The binder covers a stretch of helices, loops and short strand segments on the target, an Activator of Hsp90 ATPase homologue 1/2-like C-terminal domain-containing protein. This surface mixes aromatic and other hydrophobic side chains with acidic groups and accessible backbone. All structures and binding outcomes here are computed predictions, not laboratory measurements.

Target sequence: MAFEFRVNGRIARPVGEVFDAVVNPDKLSRYFVTLGGISGPLVAGATVTWWGEVPVEVEVVEPNERIVFRWGAMVAKEEAPYQTSVEMRFQPLEDGATMVTIAETGWREDEQGQKSSYLNCEGWSQMLACMKAWVEYGINLREGYYVSELSGKPALEPQI

Starting nanobody (VHH): EVQLVESGGGLVQTGGSLRLSCTASGSDFRFLEMGWYRQVPGTQYELVAGITISGKTNYEDSVKGRFTISRDNAKNTLYLQMNSLKPEDTGMYYCAGNHVMRLGPSWGQGTQVTVSS

Predicted starting complex, target first:
């Protein structure tokens, strides 16, 4: 059985607003791609760079419904590179909120693929939490988590 | 979970050189944003140098021109080449790294650098 995962998150905003928060680089950079920059909006057929370096090959953009893109699986240096496919679905709910579902498929059927799928499952789950915080409240949960943004003492001191 | 182990610290005379290493395990090293921090006695921790996944570097003003951060993705290793060392460079040096998709940086245990006059 091929490795894959599906994660979801409810955003208490209309689907148009939630969808725009993903395709619009001015918004996505506020809560997810907060370092290094985004080269442009998600448009079908385009290749967009996230974090200033990671190519995202956009295949499908169905307004307010679905986004599909491919990008490189994060493999150890000795492994041959390969791509996975990410699908995002946006479903309006009866109470005016949006359910966002993210799935990533195409993982190699070995230990590398299993490990990488777990790491990206964590990453996309955290992305959904960051999206909720920013879209609903304007809060950037990623602020202060990158090495270049850290200051003060590391969490190495014991607490009593 | 990224695990980081520093090495290469030690005692050196003013004007000397040291090369710190930080070996990473448990993650795709090439997607880690990484850096070196130090704590000079009596001060807060400060970012000494950082390097992005694309290889862009940044340095604290007091080390520019003397220190060079680099990475070797084939060896999963981050380096800090420290030249023209001064007594004020004395401190504990920490490697830090964070995967670009995930929250929560990882820190090494630190390696001591002591610069004698």
């Amino acid at each position: 059985m091929a490795f894959e995962f599906r994660v979801n998150g409810r955003i208490a905003r209309p689907v148009g607003e939630v969808f725009d928060a993903v395709v619009n680089p001015d918004k996505l950079s506020r809560y997810f791609v907060t370092l290094g920059g985004i080269s442009g909006p998600l448009v079908a057929g385009a290749t967009v760079t996230w974090w200033g370096e990671v190519p995202v090959e956009v295949e499908v953009v169905e307004p307010n419904e679905r986004i599909v893109f491919r990008w490189g699986a994060m493999v150890a240096k000795e492994e041959a590179p390969y791509q996975t496919s990410v699908e995002m679905r946006f479903q309006p709910l009866e109470d005016g909120a949006t359910m966002v579902t993210i799935a990533e498929t195409g993982w190699r059927e070995d230990e590398q693929g299993q490990k990488s799928s777990y790491l990206n499952c964590e990453g996309w789950s955290q992305m959904l939490a960051c999206m909720k915080a920013w879209v609903e409240y304007g809060i950037n949960l990623r602020e202060g988590y990158y090495v270049s943004e850290l200051s003060g003492k590391p969490a190495l001191e014991p607490q009593i | 979970e990224v695990q980081l182990v520093e090495s290469g610290g030690g005692l050196v005379q003013t004007g000397g050189s040291l090369r710190l290493s930080c070996t990473a395990s448990g993650s795709d090293f090439r997607f880690l944003e990484m850096g070196w921090y130090r704590q000079v006695p009596g001060t807060q921790y400060e970012l000494v140098a950082g390097i992005t996944i694309s290889g862009k570097t940044n340095y604290e003003d007091s080390v520019k021109g003397r220190f060079t951060i680099s990475r070797d993705n084939a060896k999963n290793t981050l380096y800090l080449q420290m030249n023209s060392l001064k007594p004020e460079d004395t401190g504990m040096y920490y490697c830090a790294g964070n995967h670009v998709m995930r929250l929560g940086p990882s820190w090494g245990q630190g390696t001591q650098v002591t610069v004698s006059s």

Numbering is sequential along each chain and follows no antibody scheme. Mutations are always in the binder, and target residues are marked as such. Each mutant is built on the running best, initially the starting design, and its mutations carry forward only if predicted binding improves.

## Mutant 1

Mutating D to F at position 28 and G to Y at position 97 is predicted to compromise affinity. Beforehand, D28 in CDR1 rests on target M74, and G97 in CDR3 grazes target V147. The mutant has no reliable pose. A ring may not fit where glycine sat, though either mutation could be responsible.

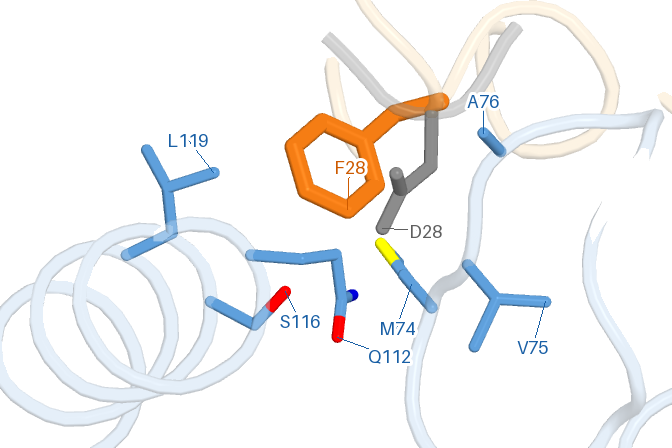
D to F at position 28 near target M74 and V75, with the old side chain gray, the new one orange and target residues blue. Dashes in these pictures mark polar contacts in a single prediction; the text goes by what most predictions agree on, which may be fewer bonds.

## Mutant 2

G to L at position 97, N to L at position 98 and V to W at position 100 may make the binder less potent, the prediction suggests. Originally, N98 hydrogen-bonds to the backbone of target Y145 and V100 lies against target W51. The mutant cannot be placed with confidence. Crowding at position 97 is again a suspect.

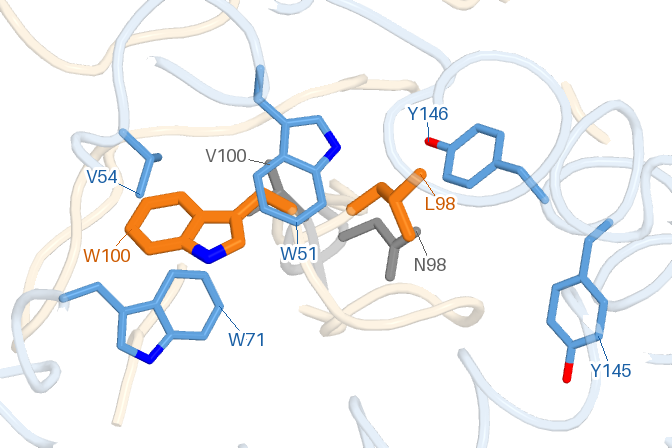
V to W at position 100 and N to L at position 98, with target W51, Y145 and Y146.

## Mutant 3

On this prediction, D to L at position 28 and V to Y at position 100 would make binding no different. L28 keeps the contact with target M74. Y100 still meets target W51, while its backbone hydrogen bond moves from target Y146 to R142. Both sites appear to tolerate these substitutes.

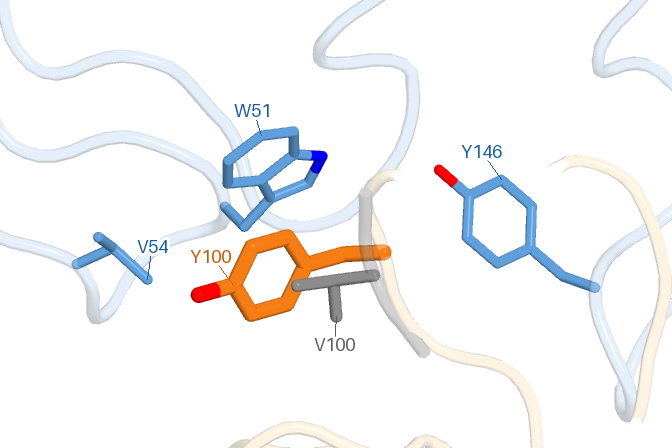
V to Y at position 100, with target W51, V54 and Y146.

## Mutant 4

D to E at position 28, F to T at position 31 and S to E at position 54 are predicted to leave binding about level with the running best. E28 stays on target M74. The smaller T31 only brushes target V54, and the binder's E54 loses serine's contact with target E53. Neither weakened contact seems essential.

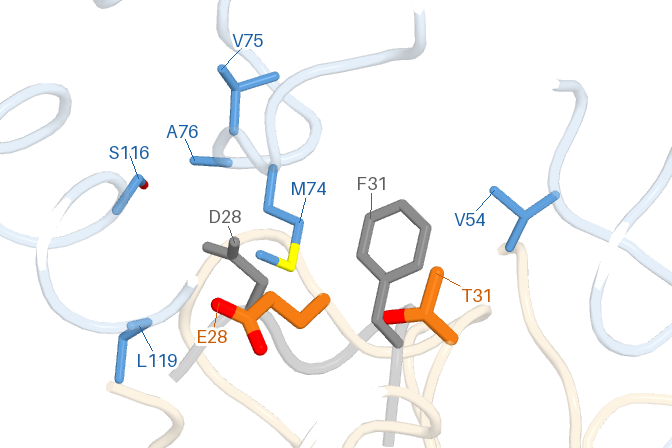
F to T at position 31 and D to E at position 28, with target V54 and M74.

## Mutant 5

With R to F at position 30, N to L at position 98 and V to Y at position 100, the target should be held about as tightly, as modelled. The pose shifts. Unlike the arginine, F30 settles on target V75, A76 and K77, while Y100 reaches target W51, V54, W71 and M74. Lost hydrogen bonds from L98 and M101 may offset this packing.

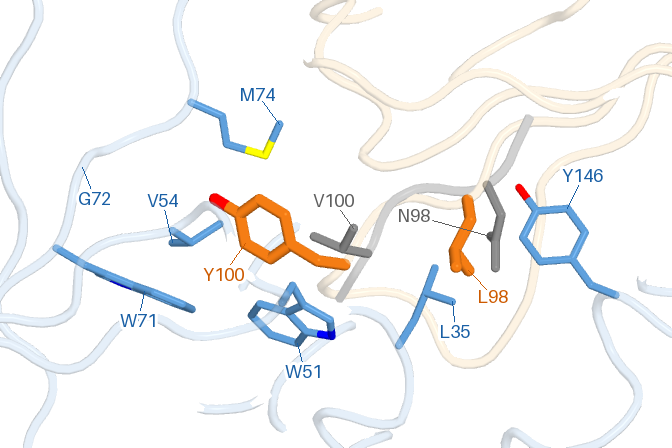
V to Y at position 100 and N to L at position 98, with target W51, W71 and Y146.

## Mutant 6

For R to P at position 30, E to D at position 33 and H to M at position 99, the bottom line is much poorer predicted binding. In the running best, E33 hydrogen-bonds to target V147 and S148, H99 touches target M74, and R30 has no steady partner. No dependable pose emerges. Proline could distort CDR1, or aspartate could hold its charge at an unsuitable distance.

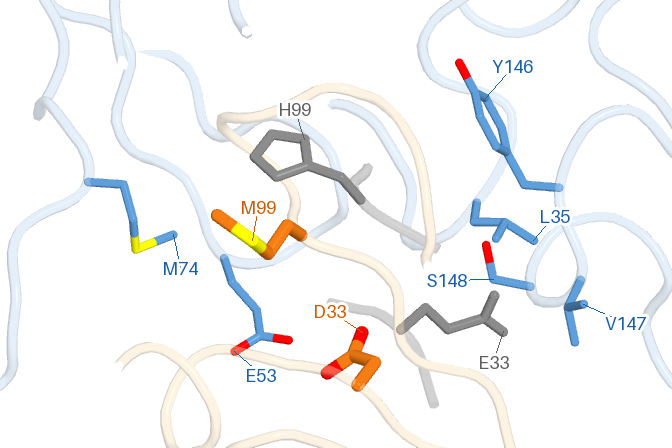
E to D at position 33 and H to M at position 99, with target M74, V147 and S148.

## Mutant 7

Mutating R to N at position 30, E to S at position 33 and I to F at position 53 spares predicted affinity. S33 gives up the bonds to target backbone but retains one to target S148, so glutamate's full network looks dispensable. F53 has less contact with target E53 than isoleucine does, and N30 stays unengaged.

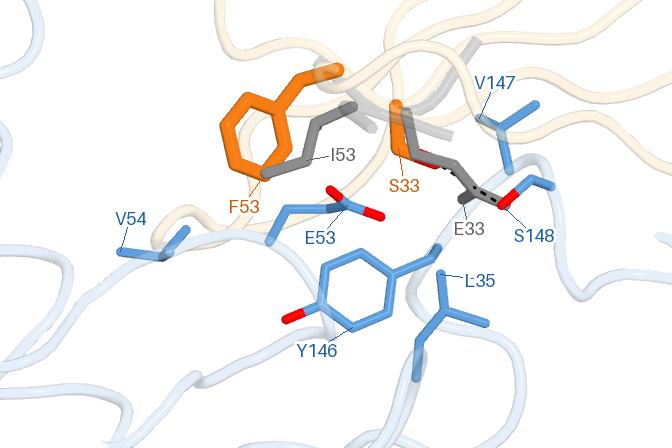
E to S at position 33 and I to F at position 53, with target E53, Y146 and S148.

## Mutant 8

R to M at position 30 and S to T at position 54 are expected to leave the binder about equally potent. M30 finds no lasting partner. In CDR2, T54 moves from target E53 to G52, and I53 also leaves target E53, suggesting that this edge contributes little here.

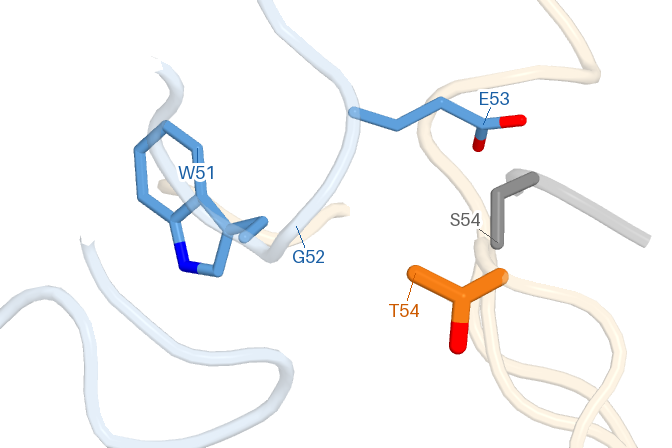
S to T at position 54, with target G52 and E53.

## Mutant 9

R to N at position 30 and N to L at position 98 would make no real difference to predicted binding. N30 remains free. L98 cannot donate asparagine's hydrogen bond but lies against target Y145 and Y146, and packing on these rings may compensate.

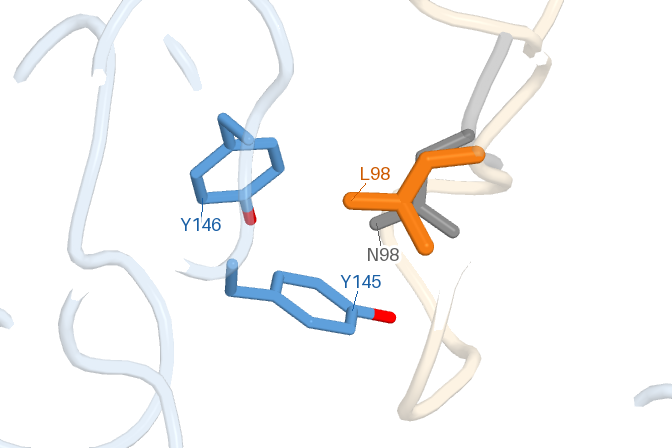
N to L at position 98, with target Y145 and Y146.

## Mutant 10

Against the running best, E to D at position 33, G to K at position 35 and I to V at position 53 are predicted to give a poorer binder. Its pose is uncertain. G35 originally sits just beside target V147, where a long, charged lysine may be hard to accommodate. D33 is also suspect, as it appears in mutant 6.

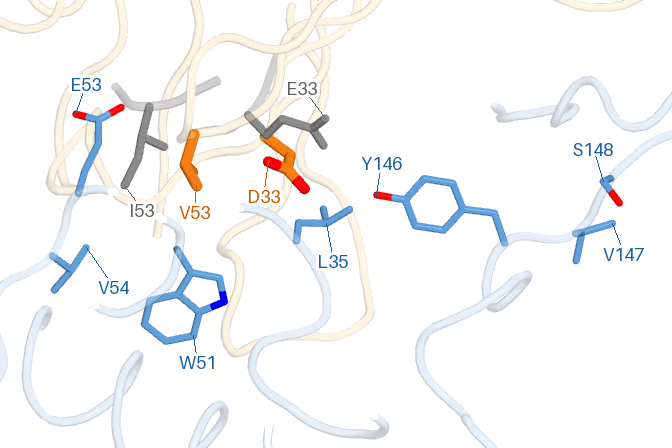
E to D at position 33 and I to V at position 53, with target E53, V147 and S148.

## Mutant 11

Should R to W at position 30, M to I at position 101 and L to D at position 103 be adopted, the target is expected to be held more weakly. M101 normally nestles among target F32, W51, W71, G123 and W124, and L103 lies on target Q126 and Y145. The mutant yields no trustworthy pose. Branched isoleucine may fit the aromatic pocket less well than flexible methionine, and aspartate may bury a charge.

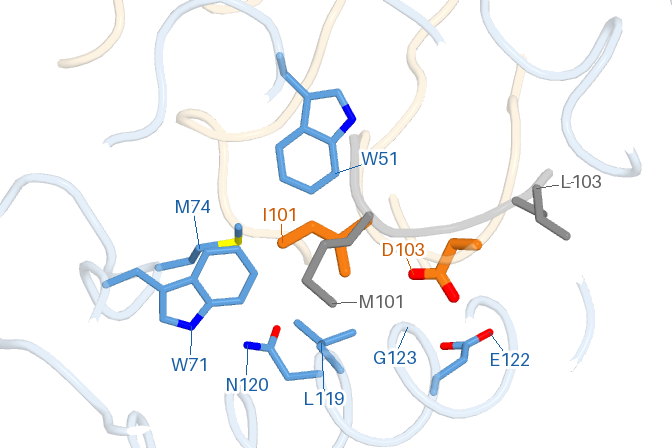
M to I at position 101 and L to D at position 103, laid onto the earlier pose, with target W51, W71 and G123.

## Mutant 12

The bottom line on S to I at position 27, N to Y at position 58 and N to Q at position 98 is improved predicted binding, making this the running best. Y58 reaches target S148, which the asparagine did not, and framework L47 joins it. Q98 trades a hydrogen bond for packing against target Y145 and Y146, while I27 has no steady contact. The broader coverage may explain the gain, but no mutation is isolated.

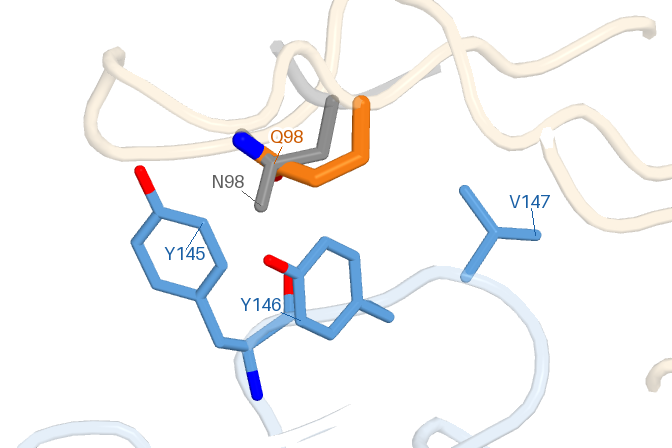
N to Q at position 98, with target Y145, Y146 and V147.

## Mutant 13

Mutating D to A at position 28 and A to V at position 96 greatly boosts predicted affinity, and both carry forward. The pose shifts: A28 lies on target M74, where aspartate only skimmed target V75. I27 meets target L119, and framework Y45 meets target G152 and K153. V96 touches target V147 more lightly than alanine did, and E33 loses its bonds to target backbone. The benefit may therefore come from reseating the whole binder.

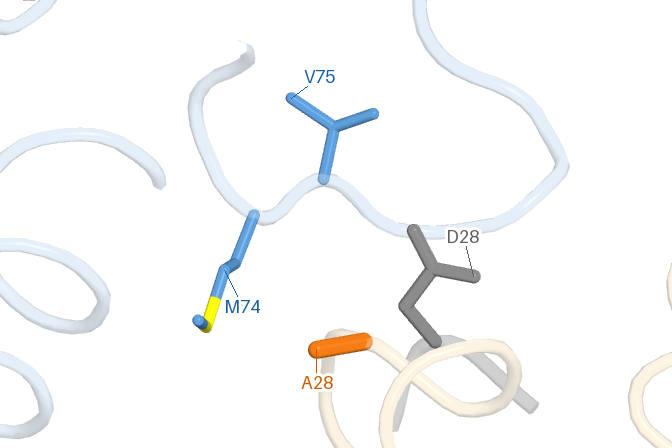
D to A at position 28, with target M74 and V75.

## Mutant 14

A to Y at position 28, M to S at position 34 and R to L at position 102 may leave the binder equally potent, as computed. Y28 spreads from target M74 onto V75 and A76, and position 34 remains marginal. L102 forfeits the salt bridge to target E122 but packs against it and target L119, so the charge pair seems replaceable.

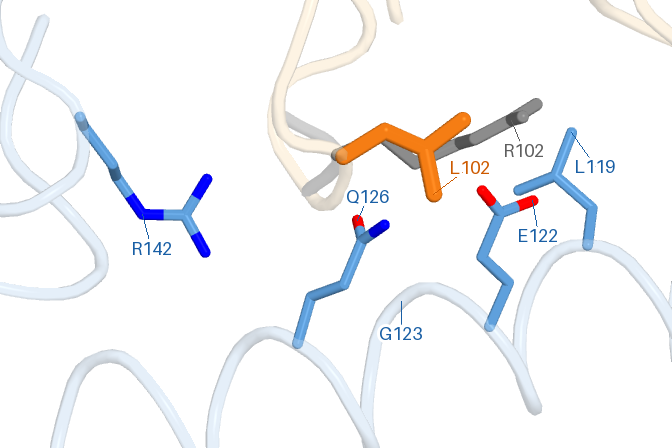
R to L at position 102, with target L119, E122 and R142.

## Mutant 15

On this prediction, Y to L at position 58, V to I at position 96 and G to A at position 104 would make binding far weaker. L58 still touches target S148, I96 presses on target V147, and A104 loses glycine's faint contact with target Y145. Framework Y37 loses its hydrogen bonds to the backbone of target V147 and L150, although E33 regains its backbone bonds. Added bulk at 96 or 104 may displace Y37.

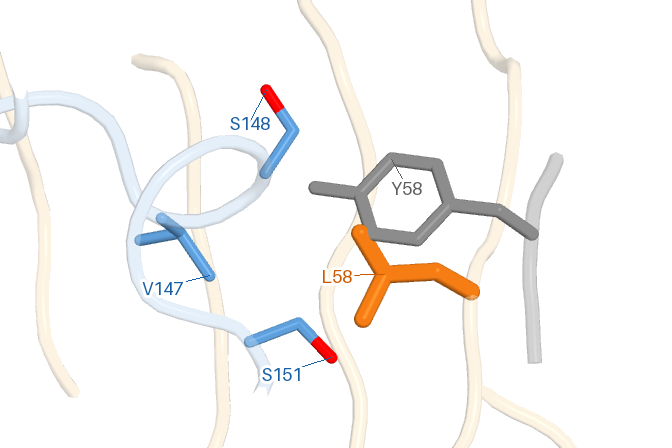
Y to L at position 58, with target V147, S148 and S151.

## Mutant 16

R to L at position 30, I to V at position 53 and H to D at position 99 are predicted to give a better binder, which becomes the running best. V53 moves from target W51 and E53 to the hydrophobic target L35, and I27 gains target M74, V75 and K115. D99 leaves target M74 and only grazes target R142, while L30 makes glancing contacts. Repacking of CDR1 and CDR2 is a plausible cause.

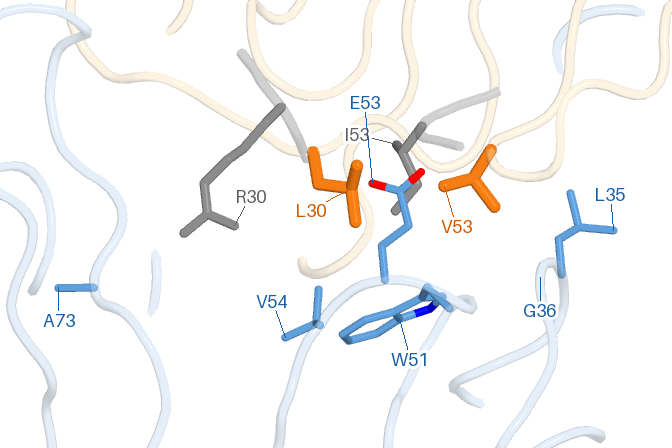
I to V at position 53 and R to L at position 30, with target L35, W51 and E53.

## Mutant 17

With I to S at position 27, A to D at position 28 and Y to N at position 58, the target is expected to be held much more weakly. All three restore starting residues. S27 loses isoleucine's packing on target M74, V75 and K115, D28 touches target M74 but lacks the backbone bond to target V75, and N58 leaves target S148. F29 and L32 also lose contacts, suggesting that the reverted residues jointly support this pose.

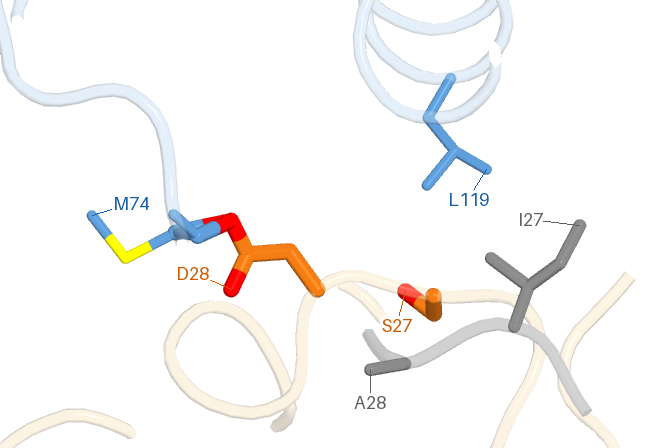
I to S at position 27 and A to D at position 28, with target M74 and L119 and the old binder laid onto the new pose.

## The resulting design

Mutant 16 is the overall best, with a confidently modelled interface and far better predicted binding than the start. It carries I27, A28, L30, V53, Y58, V96, Q98 and D99.

Final sequence: EVQLVESGGGLVQTGGSLRLSCTASGIAFLFLEMGWYRQVPGTQYELVAGITVSGKTYYEDSVKGRFTISRDNAKNTLYLQMNSLKPEDTGMYYCVGQDVMRLGPSWGQGTQVTVSS

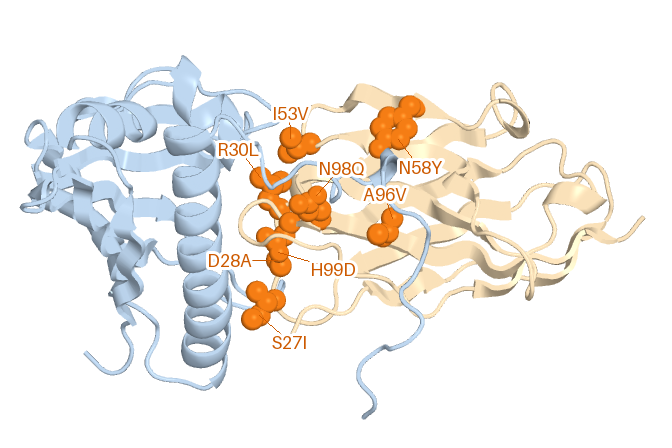
The whole final complex, with the target pale blue, the binder pale orange and side chains that differ from the start as orange spheres.

## What the target wants

The predictions favor a hydrophobic CDR3 anchor, with M101 in the target's aromatic pocket, L103 against target Q126 and Y145, and V100 on target W51. They also favor nonpolar I27, A28 and F29 around target M74, V53 on target L35, and Y58 reaching target S148. Framework aromatics cover the target's 147–154 stretch, where Y37 hydrogen-bonds to backbone and V96 sits alongside. Positions 30, 54 and 102 tolerate some variety, and extra contacts alone do not ensure a predicted gain.

The predictions disfavor mutants with bulky replacements for G35 or G97, aspartate at 33 or 103, proline at 30, isoleucine at 96 or 101, or alanine at 104. Each appears only alongside other mutations, so these warnings remain inferences.